The starting design is a 69-residue helical minibinder, modelled against a GNAT family acetyltransferase from Pseudomonadota.

Target: MLPACSVPSGPMPTLRRYRPADAAALADLYARSVRHYGPRAYTPAQVEVWAATADIARTAARCSDGRWVVVAQDAAGTVLGFAELEADGHLDMLYVAPDAEGLHVGARLYAALETHARNQGMRRLFVEASELARPLFERRGFTLLGRNDLVLDGVGIHNYQMEKRL

Starting binder: SEVERAKARLREAYERWLAGDGDDVERAREGRRVKELFRGPTARAAVRRLAFESPLMQRFLEAAGYRIF

Computed backbone of the complex, before any changes:
Amino acid sequence: MLPACSVPSGPMPTLRRYRPADAAALADLYARSVRHYGPRAYTPAQVEVWAATADIARTAARCSDGRWVVVAQDAAGTVLGFAELEADGHLDMLYVAPDAEGLHVGARLYAALETHARNQGMRRLFVEASELARPLFERRGFTLLGRNDLVLDGVGIHNYQMEKRL
Amino acid sequence: SEVERAKARLREAYERWLAGDGDDVERAREGRRVKELFRGPTARAAVRRLAFESPLMQRFLEAAGYRIF
């Protein structure tokens, strides 16, 4: 008898629009994701100043400023990721929880974001990609425009300006 | 240039923020207004350049609604 085909365990994460009650979960997910993934390419000092930008009030204000915000959640309602798109084509946030790594949450969030951008008639997307995110955006057809060198709370840190024409 | 115009507007709001010419609500409103008028990669470049100038400028820009990193 041939072995049965593998079946993915558990239901696929669902995507839904942001609600104000999500702000704390999104801020927490942001900090956890930075601390989990950031060390792969940044120093401990860089990771800490980056993660320390997490703030519930700023998240709530940002997500209520008219931008498009989508949240990925599991069947229990646990937030697994989120993405934010501003009307000018700015992909401001795309974050996935550490415990959702390998569940394709990031790919699904990005696909939904690009579909929304195209439906709104946007002519391009642009992003400030970390060292971690840069190869992911390159695989999605983004091109490098340049490097941004910044000082965050006294610590030098960089990301990459990238864009994709739609 | 659009970058220099965006920088000039943001610097003017910053100077008022430093001098205490408006309340915290008015300062935040002015920053959001500038953000609404100057969008796109050029405006983002202006914000990043101003934020690079000082930690206090970074704090103003964040209070106005810009995310720095």
């Amino acid at each position: 008898m041939l072995p049965a085909c593998s079946v993915p365990s558990g239901p696929m994460p669902t995507l839904r629009r942001y609600r104000p009650a999500d702000a704390a979960a999104l801020a927490d997910l942001y900090a956890r994701s930075v601390r989990h993934y950031g060390p792969r390419a940044y120093t401990p000092a860089q990771v800490e100043v980056w993660a320390a930008t997490a703030d519930i009030a700023r998240t709530a204000a940002r997500c209520s400023d008219g931008r498009w915000v989508v949240v990925a959640q599991d069947a229990a309602g646990t937030v697994l990721g989120f993405a934010e798109l501003e009307a000018d084509g700015h992909l401001d946030m795309l974050y996935v929880a550490p415990d959702a790594e390998g569940l394709h949450v990031g790919a699904r969030l990005y696909a939904a974001l690009e579909t929304h951008a195209r439906n709104q008639g946007m002519r391009r997307l642009f992003v400030e990609a970390s060292e971690l995110a840069r190869p992911l955006f390159e695989r999605r057809g983004f091109t490098l425009l340049g490097r941004n060198d910044l000082v965050l709370d006294g610590v030098g840190i960089h990301n990459y300006q990238m864009e994709k024409r739609l | 240039s659009e970058v220099e115009r965006a920088k000039a507007r943001l610097r003017e709001a910053y100077e008022r923020w430093l001098a205490g010419d408006g309340d915290d609500v008015e300062r935040a409103r002015e920053g959001r207004r500038v953000k609404e008028l100057f969008r796109g990669p050029t405006a983002r470049a202006a914000v990043r350049r101003l934020a690079f100038e000082s930690p206090l400028m970074q704090r103003f820009l964040e209070a106005a609604g810009y995310r720095i990193f």

The binder's K35, on helix 2, and R39, in the following loop, form salt bridges with target E86. Helix 3 lies along the target's strands, placing P41 on target F126, R44 on H90, R48 on N148 and F52 on L150. Beyond helix 4, the binder's tail brings R67 to target D92 and F69 to a patch around target W50 and I157.

All structures and effects described here come from computational prediction, and real binding may differ. Each step alters the parent, meaning the best design so far.

## Step 1: positions 40 and 58

G to F at position 40 and Q to L at position 58 together lower predicted affinity. In the parent, the G40 backbone hydrogen-bonds to target D88, and Q58 to the backbone of target V151. Leucine's side chain cannot make that bond, but the variant has no reliable placement, and the two effects cannot be separated.

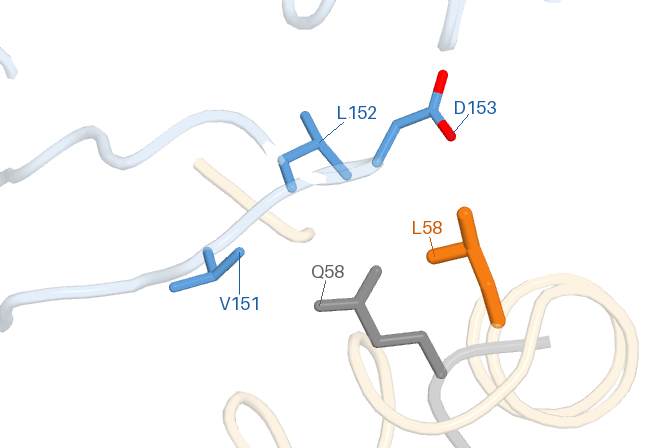
Q to L at position 58, with the old side chain gray, the new one orange, and target V151, L152 and D153 blue. Each close-up shows one of several predicted models, with close polar atoms joined by dashes; some don't hold up in repeat predictions, and the text doesn't count them.

## Step 2: position 40

With G to F at position 40 alone, the binder is predicted to bind more weakly. This change is enough to make the pose uncertain. The start of helix 3, close against target D88, may have no room for a ring.

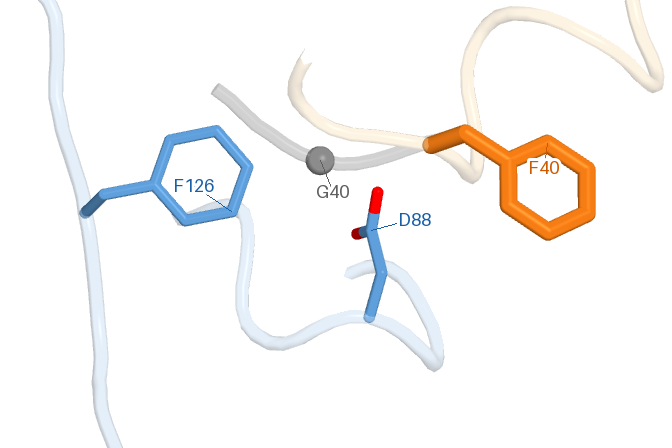
G to F at position 40, overlaid on the parent's pose near target D88 and F126.

## Step 3: positions 52 and 63

F to Q at position 52 comes with A to D at position 63, and predicted affinity is higher. F52 rested against target D149 and L150; glutamine keeps the L150 contact and adds packing and a backbone hydrogen bond at target V151. On helix 4, D63 forms a salt bridge with target R58 where alanine had no steady partner, and binder E62 also meets that arginine. Either new polar interaction could explain the gain. Both changes carry forward.

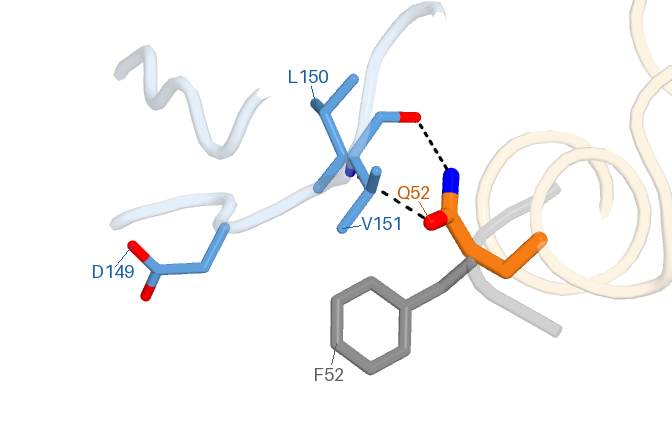
F to Q at position 52 beside target D149, L150 and V151.

## Step 4: position 39

Changing R to Y at position 39 makes predicted affinity much lower. The parent's loop arginine lies against target D88, whereas the variant cannot be placed with confidence. A broad, rigid ring may fit this acidic surface less well than a flexible, positive side chain.

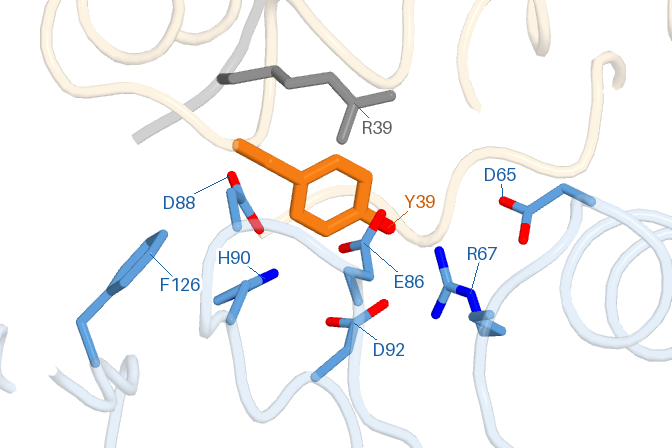
R to Y at position 39, overlaid on the parent's pose near target E86, D88 and H90.

## Step 5: positions 41 and 52

The variant with P to A at position 41 and Q to R at position 52 is predicted to bind more weakly. Alanine only grazes target R124 and F126, where proline packed. Arginine gives up glutamine's contacts with target L150 and V151 and merely brushes D149. Binder R44 gains a salt bridge to target D88, apparently too little to compensate.

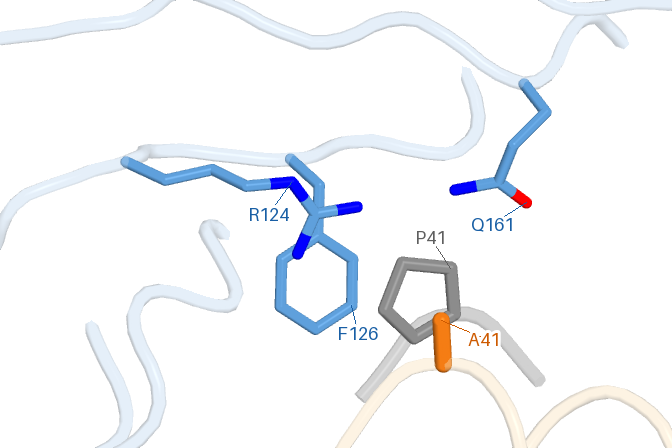
P to A at position 41 beside target R124, F126 and Q161.

## Step 6: position 69

After F to V at position 69, predicted affinity is much lower. The parent's terminal phenylalanine nestles among target Y42, W50, L150, I157, H158 and N159. With valine the pose becomes unreliable, suggesting that a small hydrophobic group cannot fill this pocket.

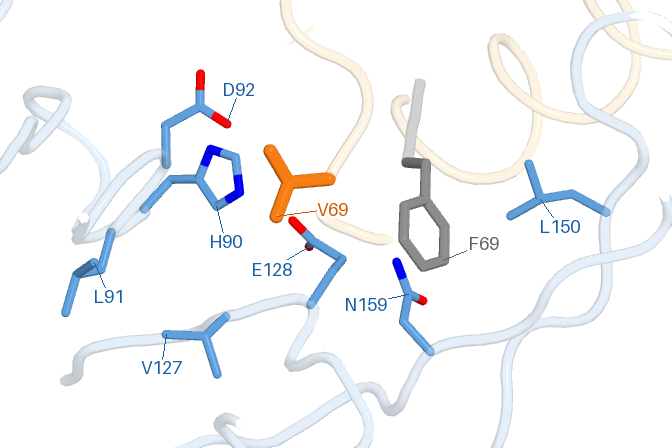
F to V at position 69, overlaid on the parent's pose near target D92, E128, L150 and N159.

## Step 7: positions 48 and 69

R to Y at position 48, paired with F to D at position 69, gives a design predicted to bind far more weakly. No dependable pose remains. The changes remove an arginine that hydrogen-bonds to target N148 and offer a charge to a largely nonpolar pocket; either could be costly.

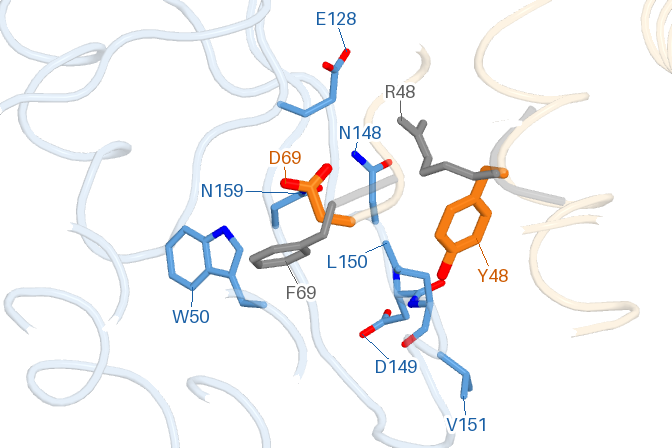
R to Y at position 48 and F to D at position 69, overlaid on the parent's pose near target W50, N148 and L150.

## Step 8: position 69

F to Q at position 69 lowers predicted affinity sharply. The binder's placement is again uncertain. Glutamine reaches farther than valine, but its polar amide probably cannot replace a ring against target W50, L150 and I157.

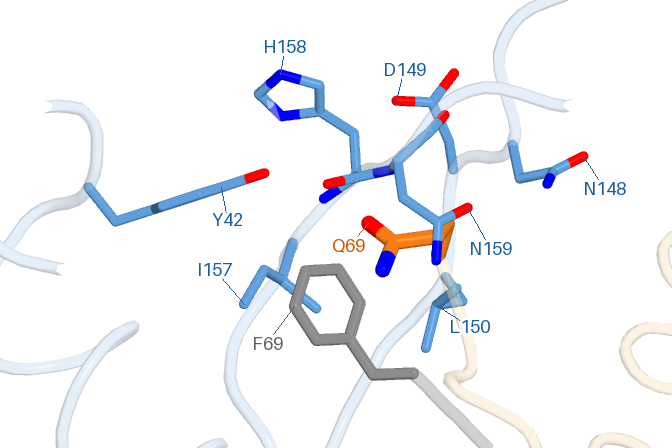
F to Q at position 69, overlaid on the parent's pose near target Y42, L150 and I157.

## Step 9: positions 35 and 69

With K to Y at position 35 and F to L at position 69, predicted affinity is much lower. The parent's K35 pairs with target E86, though it also sits near the target's positive R67. Tyrosine removes the charge, while leucine lacks the flat face that F69 offers its pocket. Without a trustworthy pose or separate variants, the loss cannot be apportioned.

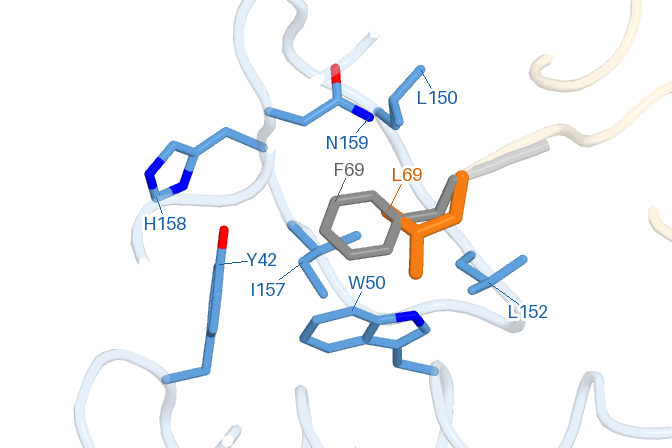
F to L at position 69 among target Y42, W50, L150 and I157.

## Step 10: position 39

R to P at position 39 yields a design predicted to bind more tightly. Proline makes only glancing contact with target D88, where arginine packed, and binder K35 now lies against target E86. These contacts do not readily explain the gain; proline may stiffen the loop leading into helix 3. This variant becomes the parent.

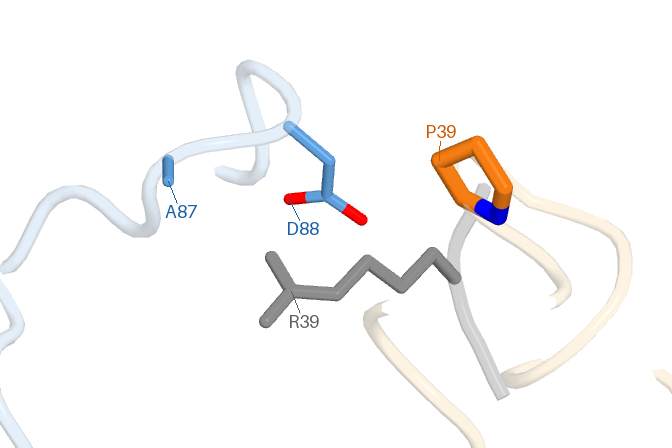
R to P at position 39 beside target A87 and D88.

## Step 11: position 69

For F to H at position 69, predicted affinity is far lower. The parent's F69 fills its pocket and hydrogen-bonds through its backbone to target N159, but the variant has no convincing pose. Histidine is aromatic yet smaller and more polar, so a ring alone seems insufficient.

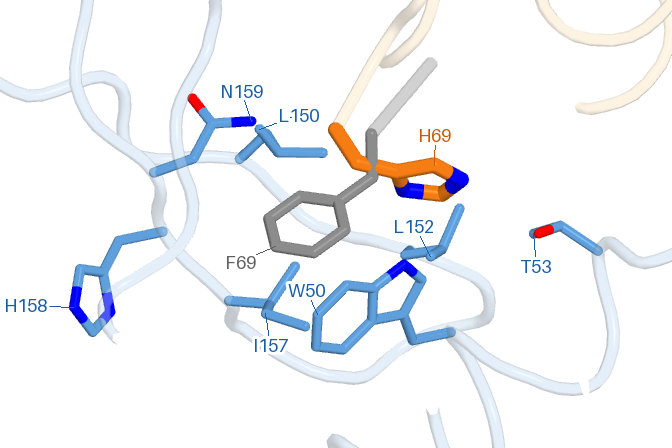
F to H at position 69, overlaid on the parent's pose near target W50, I157 and N159.

## Step 12: position 52

Q to N at position 52 leaves predicted affinity about the same. The shorter amide still touches target L150 and bonds to the V151 backbone, and it adds a bond to the D149 backbone. Either amide appears to suit this strand edge. The parent keeps glutamine.

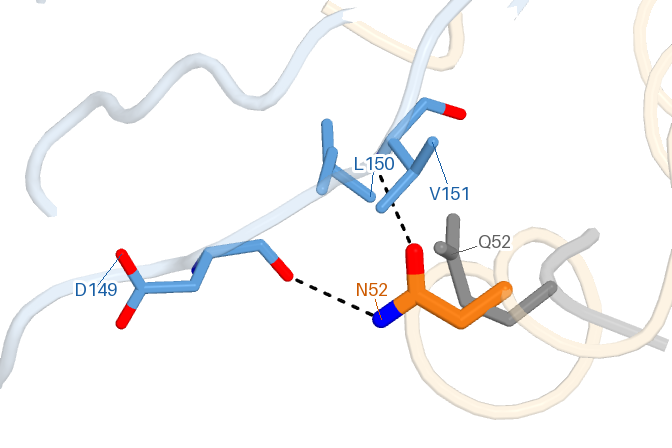
Q to N at position 52 beside target D149, L150 and V151.

## Step 13: positions 48 and 52

Carrying R to P at position 48 and Q to M at position 52, the binder is predicted to bind much more weakly. Both new residues still pack against the target, but the hydrogen bonds from R48 to target N148 and Q161, and from Q52 to target V151, are gone. Packing may be a poor substitute, and proline could also distort helix 3.

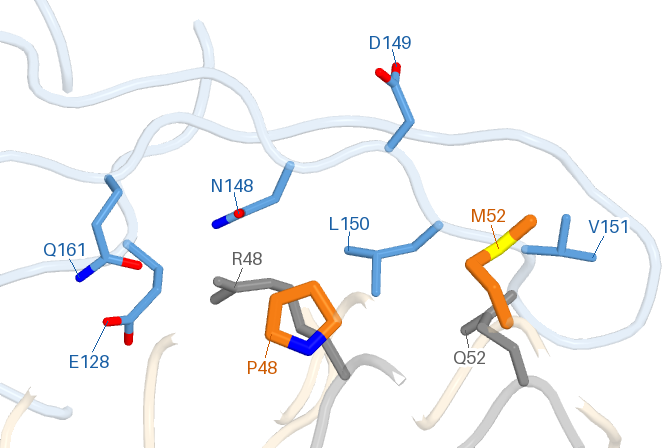
R to P at position 48 and Q to M at position 52 near target N148, L150, V151 and Q161.

## Step 14: position 67

With R to L at position 67, predicted affinity is essentially unchanged. Leucine preserves the packing against target D92 and M93 while losing the salt bridge and backbone hydrogen bond to D92. Those polar links seem to add little net benefit, perhaps because water competes for them. The parent retains arginine.

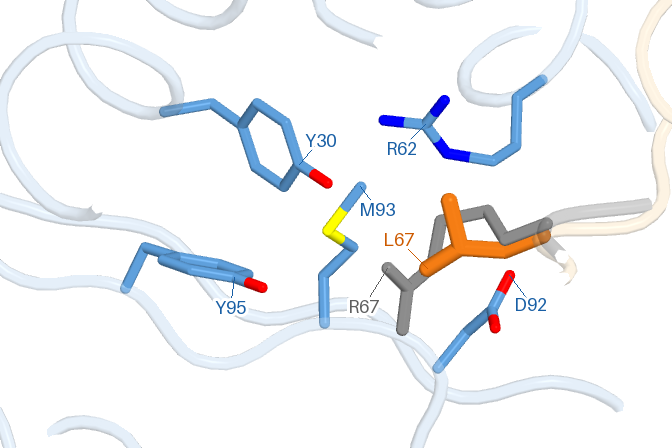
R to L at binder position 67 beside target R62, D92 and M93.

## Step 15: positions 44 and 59

R to H at position 44 and R to A at position 59 make predicted affinity much lower. In the parent, R44 rests on target H90, while R59 scarcely reaches target R58. That makes position 44 the likelier cause, although the variant's pose is unreliable and neither change is tested alone.

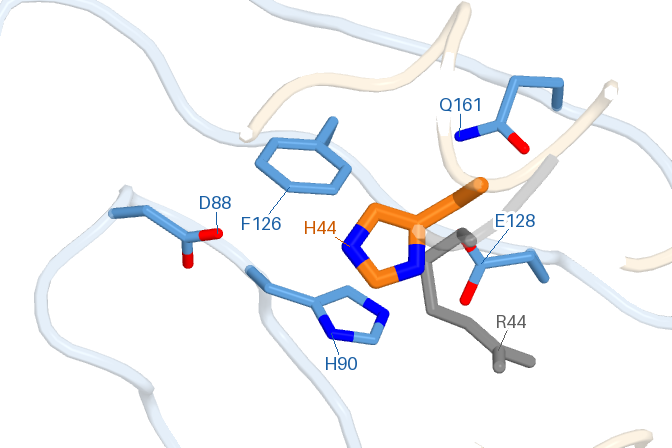
R to H at position 44 near target H90, F126 and E128.

## Step 16: positions 41 and 63

Combining P to I at position 41 with D to L at position 63 gives higher predicted affinity. Isoleucine keeps proline's contact with target F126 and extends to Q161, while L63 gives up the salt bridge to target R58. Helix 2 also engages differently: binder R29 bonds to the backbone of target A61, and binder R32 pairs with target D65. These gains may outweigh the lost bridge and the loss of G40's bond to target D88. Both changes enter the parent.

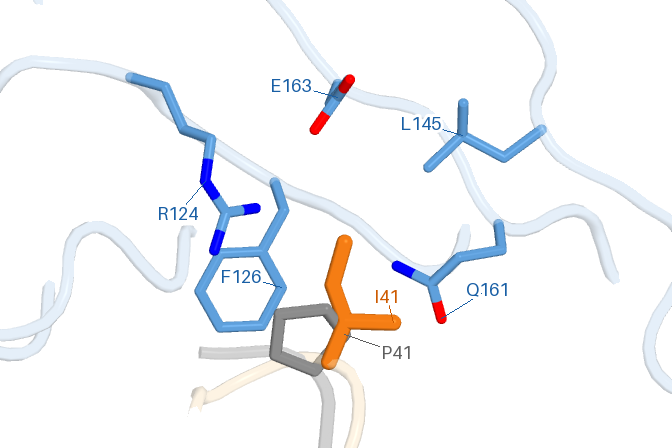
P to I at position 41 near target F126, L145 and Q161.

## Step 17: position 32

R to D at position 32 produces a binder predicted to bind far more weakly. Arginine bridged to target D65 and E86; aspartate finds no lasting partner and is probably repelled by them. The links from binder R29 to target A61 and from binder K35 to target D88 also disappear, suggesting that R32 helps seat helix 2.

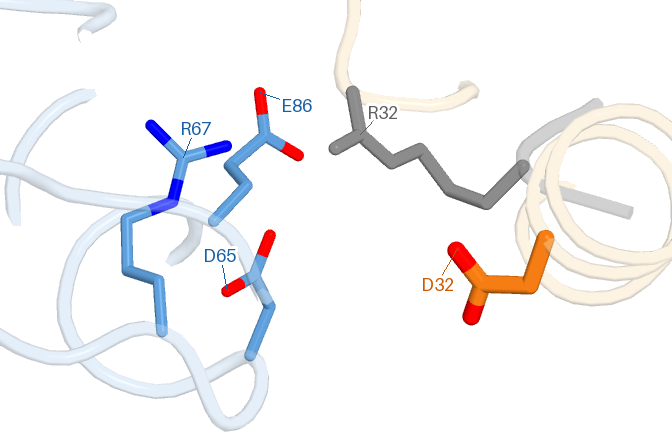
R to D at position 32 near target D65, R67 and E86.

## Step 18: positions 41 and 44

When I to E at position 41 accompanies R to Q at position 44, predicted affinity is much lower. E41 stays on target F126 and gains a salt bridge to R124, but loses Q161. Q44 stays on target H90 but loses arginine's salt bridge to E128. The new ion pair apparently cannot offset the lost one, the reduced hydrophobic packing, or both.

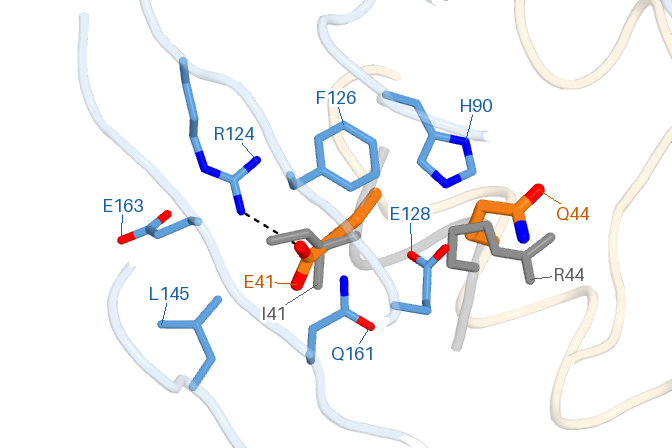
I to E at position 41 and R to Q at position 44 near target H90, R124, F126 and E128.

## Step 19: positions 29 and 48

R to L at position 29 plus R to Y at position 48 leaves predicted affinity far lower. L29 loses the bond to the backbone of target A61, and nearby binder R32 loses its salt bridges. Y48 lies against target E128, N148 and L150 without arginine's hydrogen bond to N148. Either site could account for the drop.

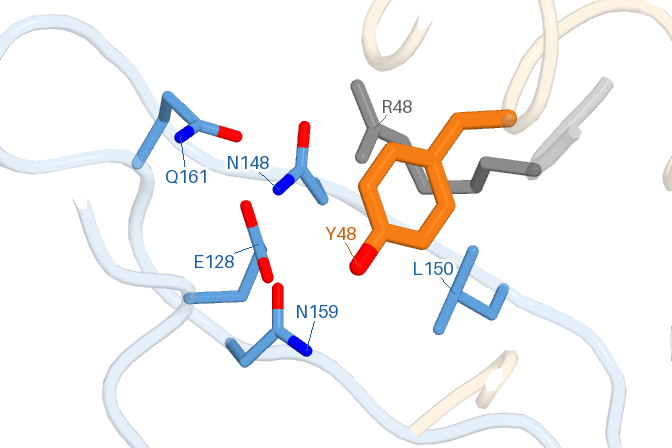
R to Y at position 48 beside target E128, N148 and L150.

## The best design and what the target favors

The design from step 16 ranks best and is predicted to bind much more tightly than the start, with a confidently modelled interface. It carries R to P at position 39, P to I at position 41, F to Q at position 52 and A to L at position 63.

Final binder: SEVERAKARLREAYERWLAGDGDDVERAREGRRVKELFPGITARAAVRRLAQESPLMQRFLELAGYRIF

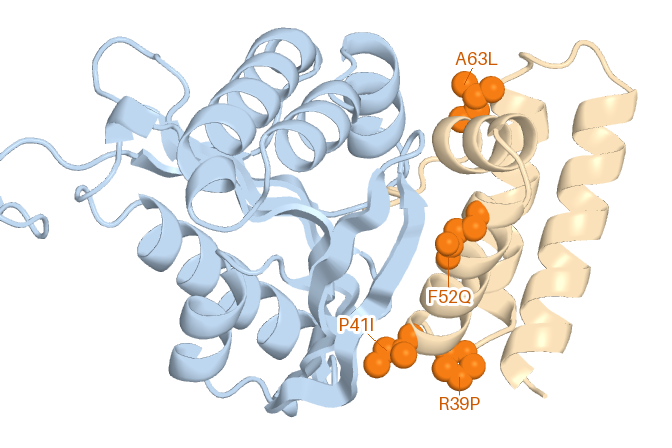
The final complex, with the target pale blue, the binder pale orange, and side chains that differ from the start as orange spheres.

The predictions most clearly favor phenylalanine at binder position 69, in the pocket around target W50, L150 and I157, and arginine at position 32, facing target D65 and E86. Smaller or more polar residues at 69 and a negative charge at 32 are best avoided. At the turn into helix 3, the predictions prefer proline at 39 and glycine at 40, and disfavor the aromatic replacements tried at each.

Evidence from paired changes is less direct, but it favors a hydrophobic side chain such as isoleucine at 41 against target F126, arginines at 44 and 48 near target E128 and N148, and an amide at 52 that can hydrogen-bond to the backbone of target V151. Binder position 67 accepts either arginine or leucine, and a salt bridge from position 63 appears dispensable.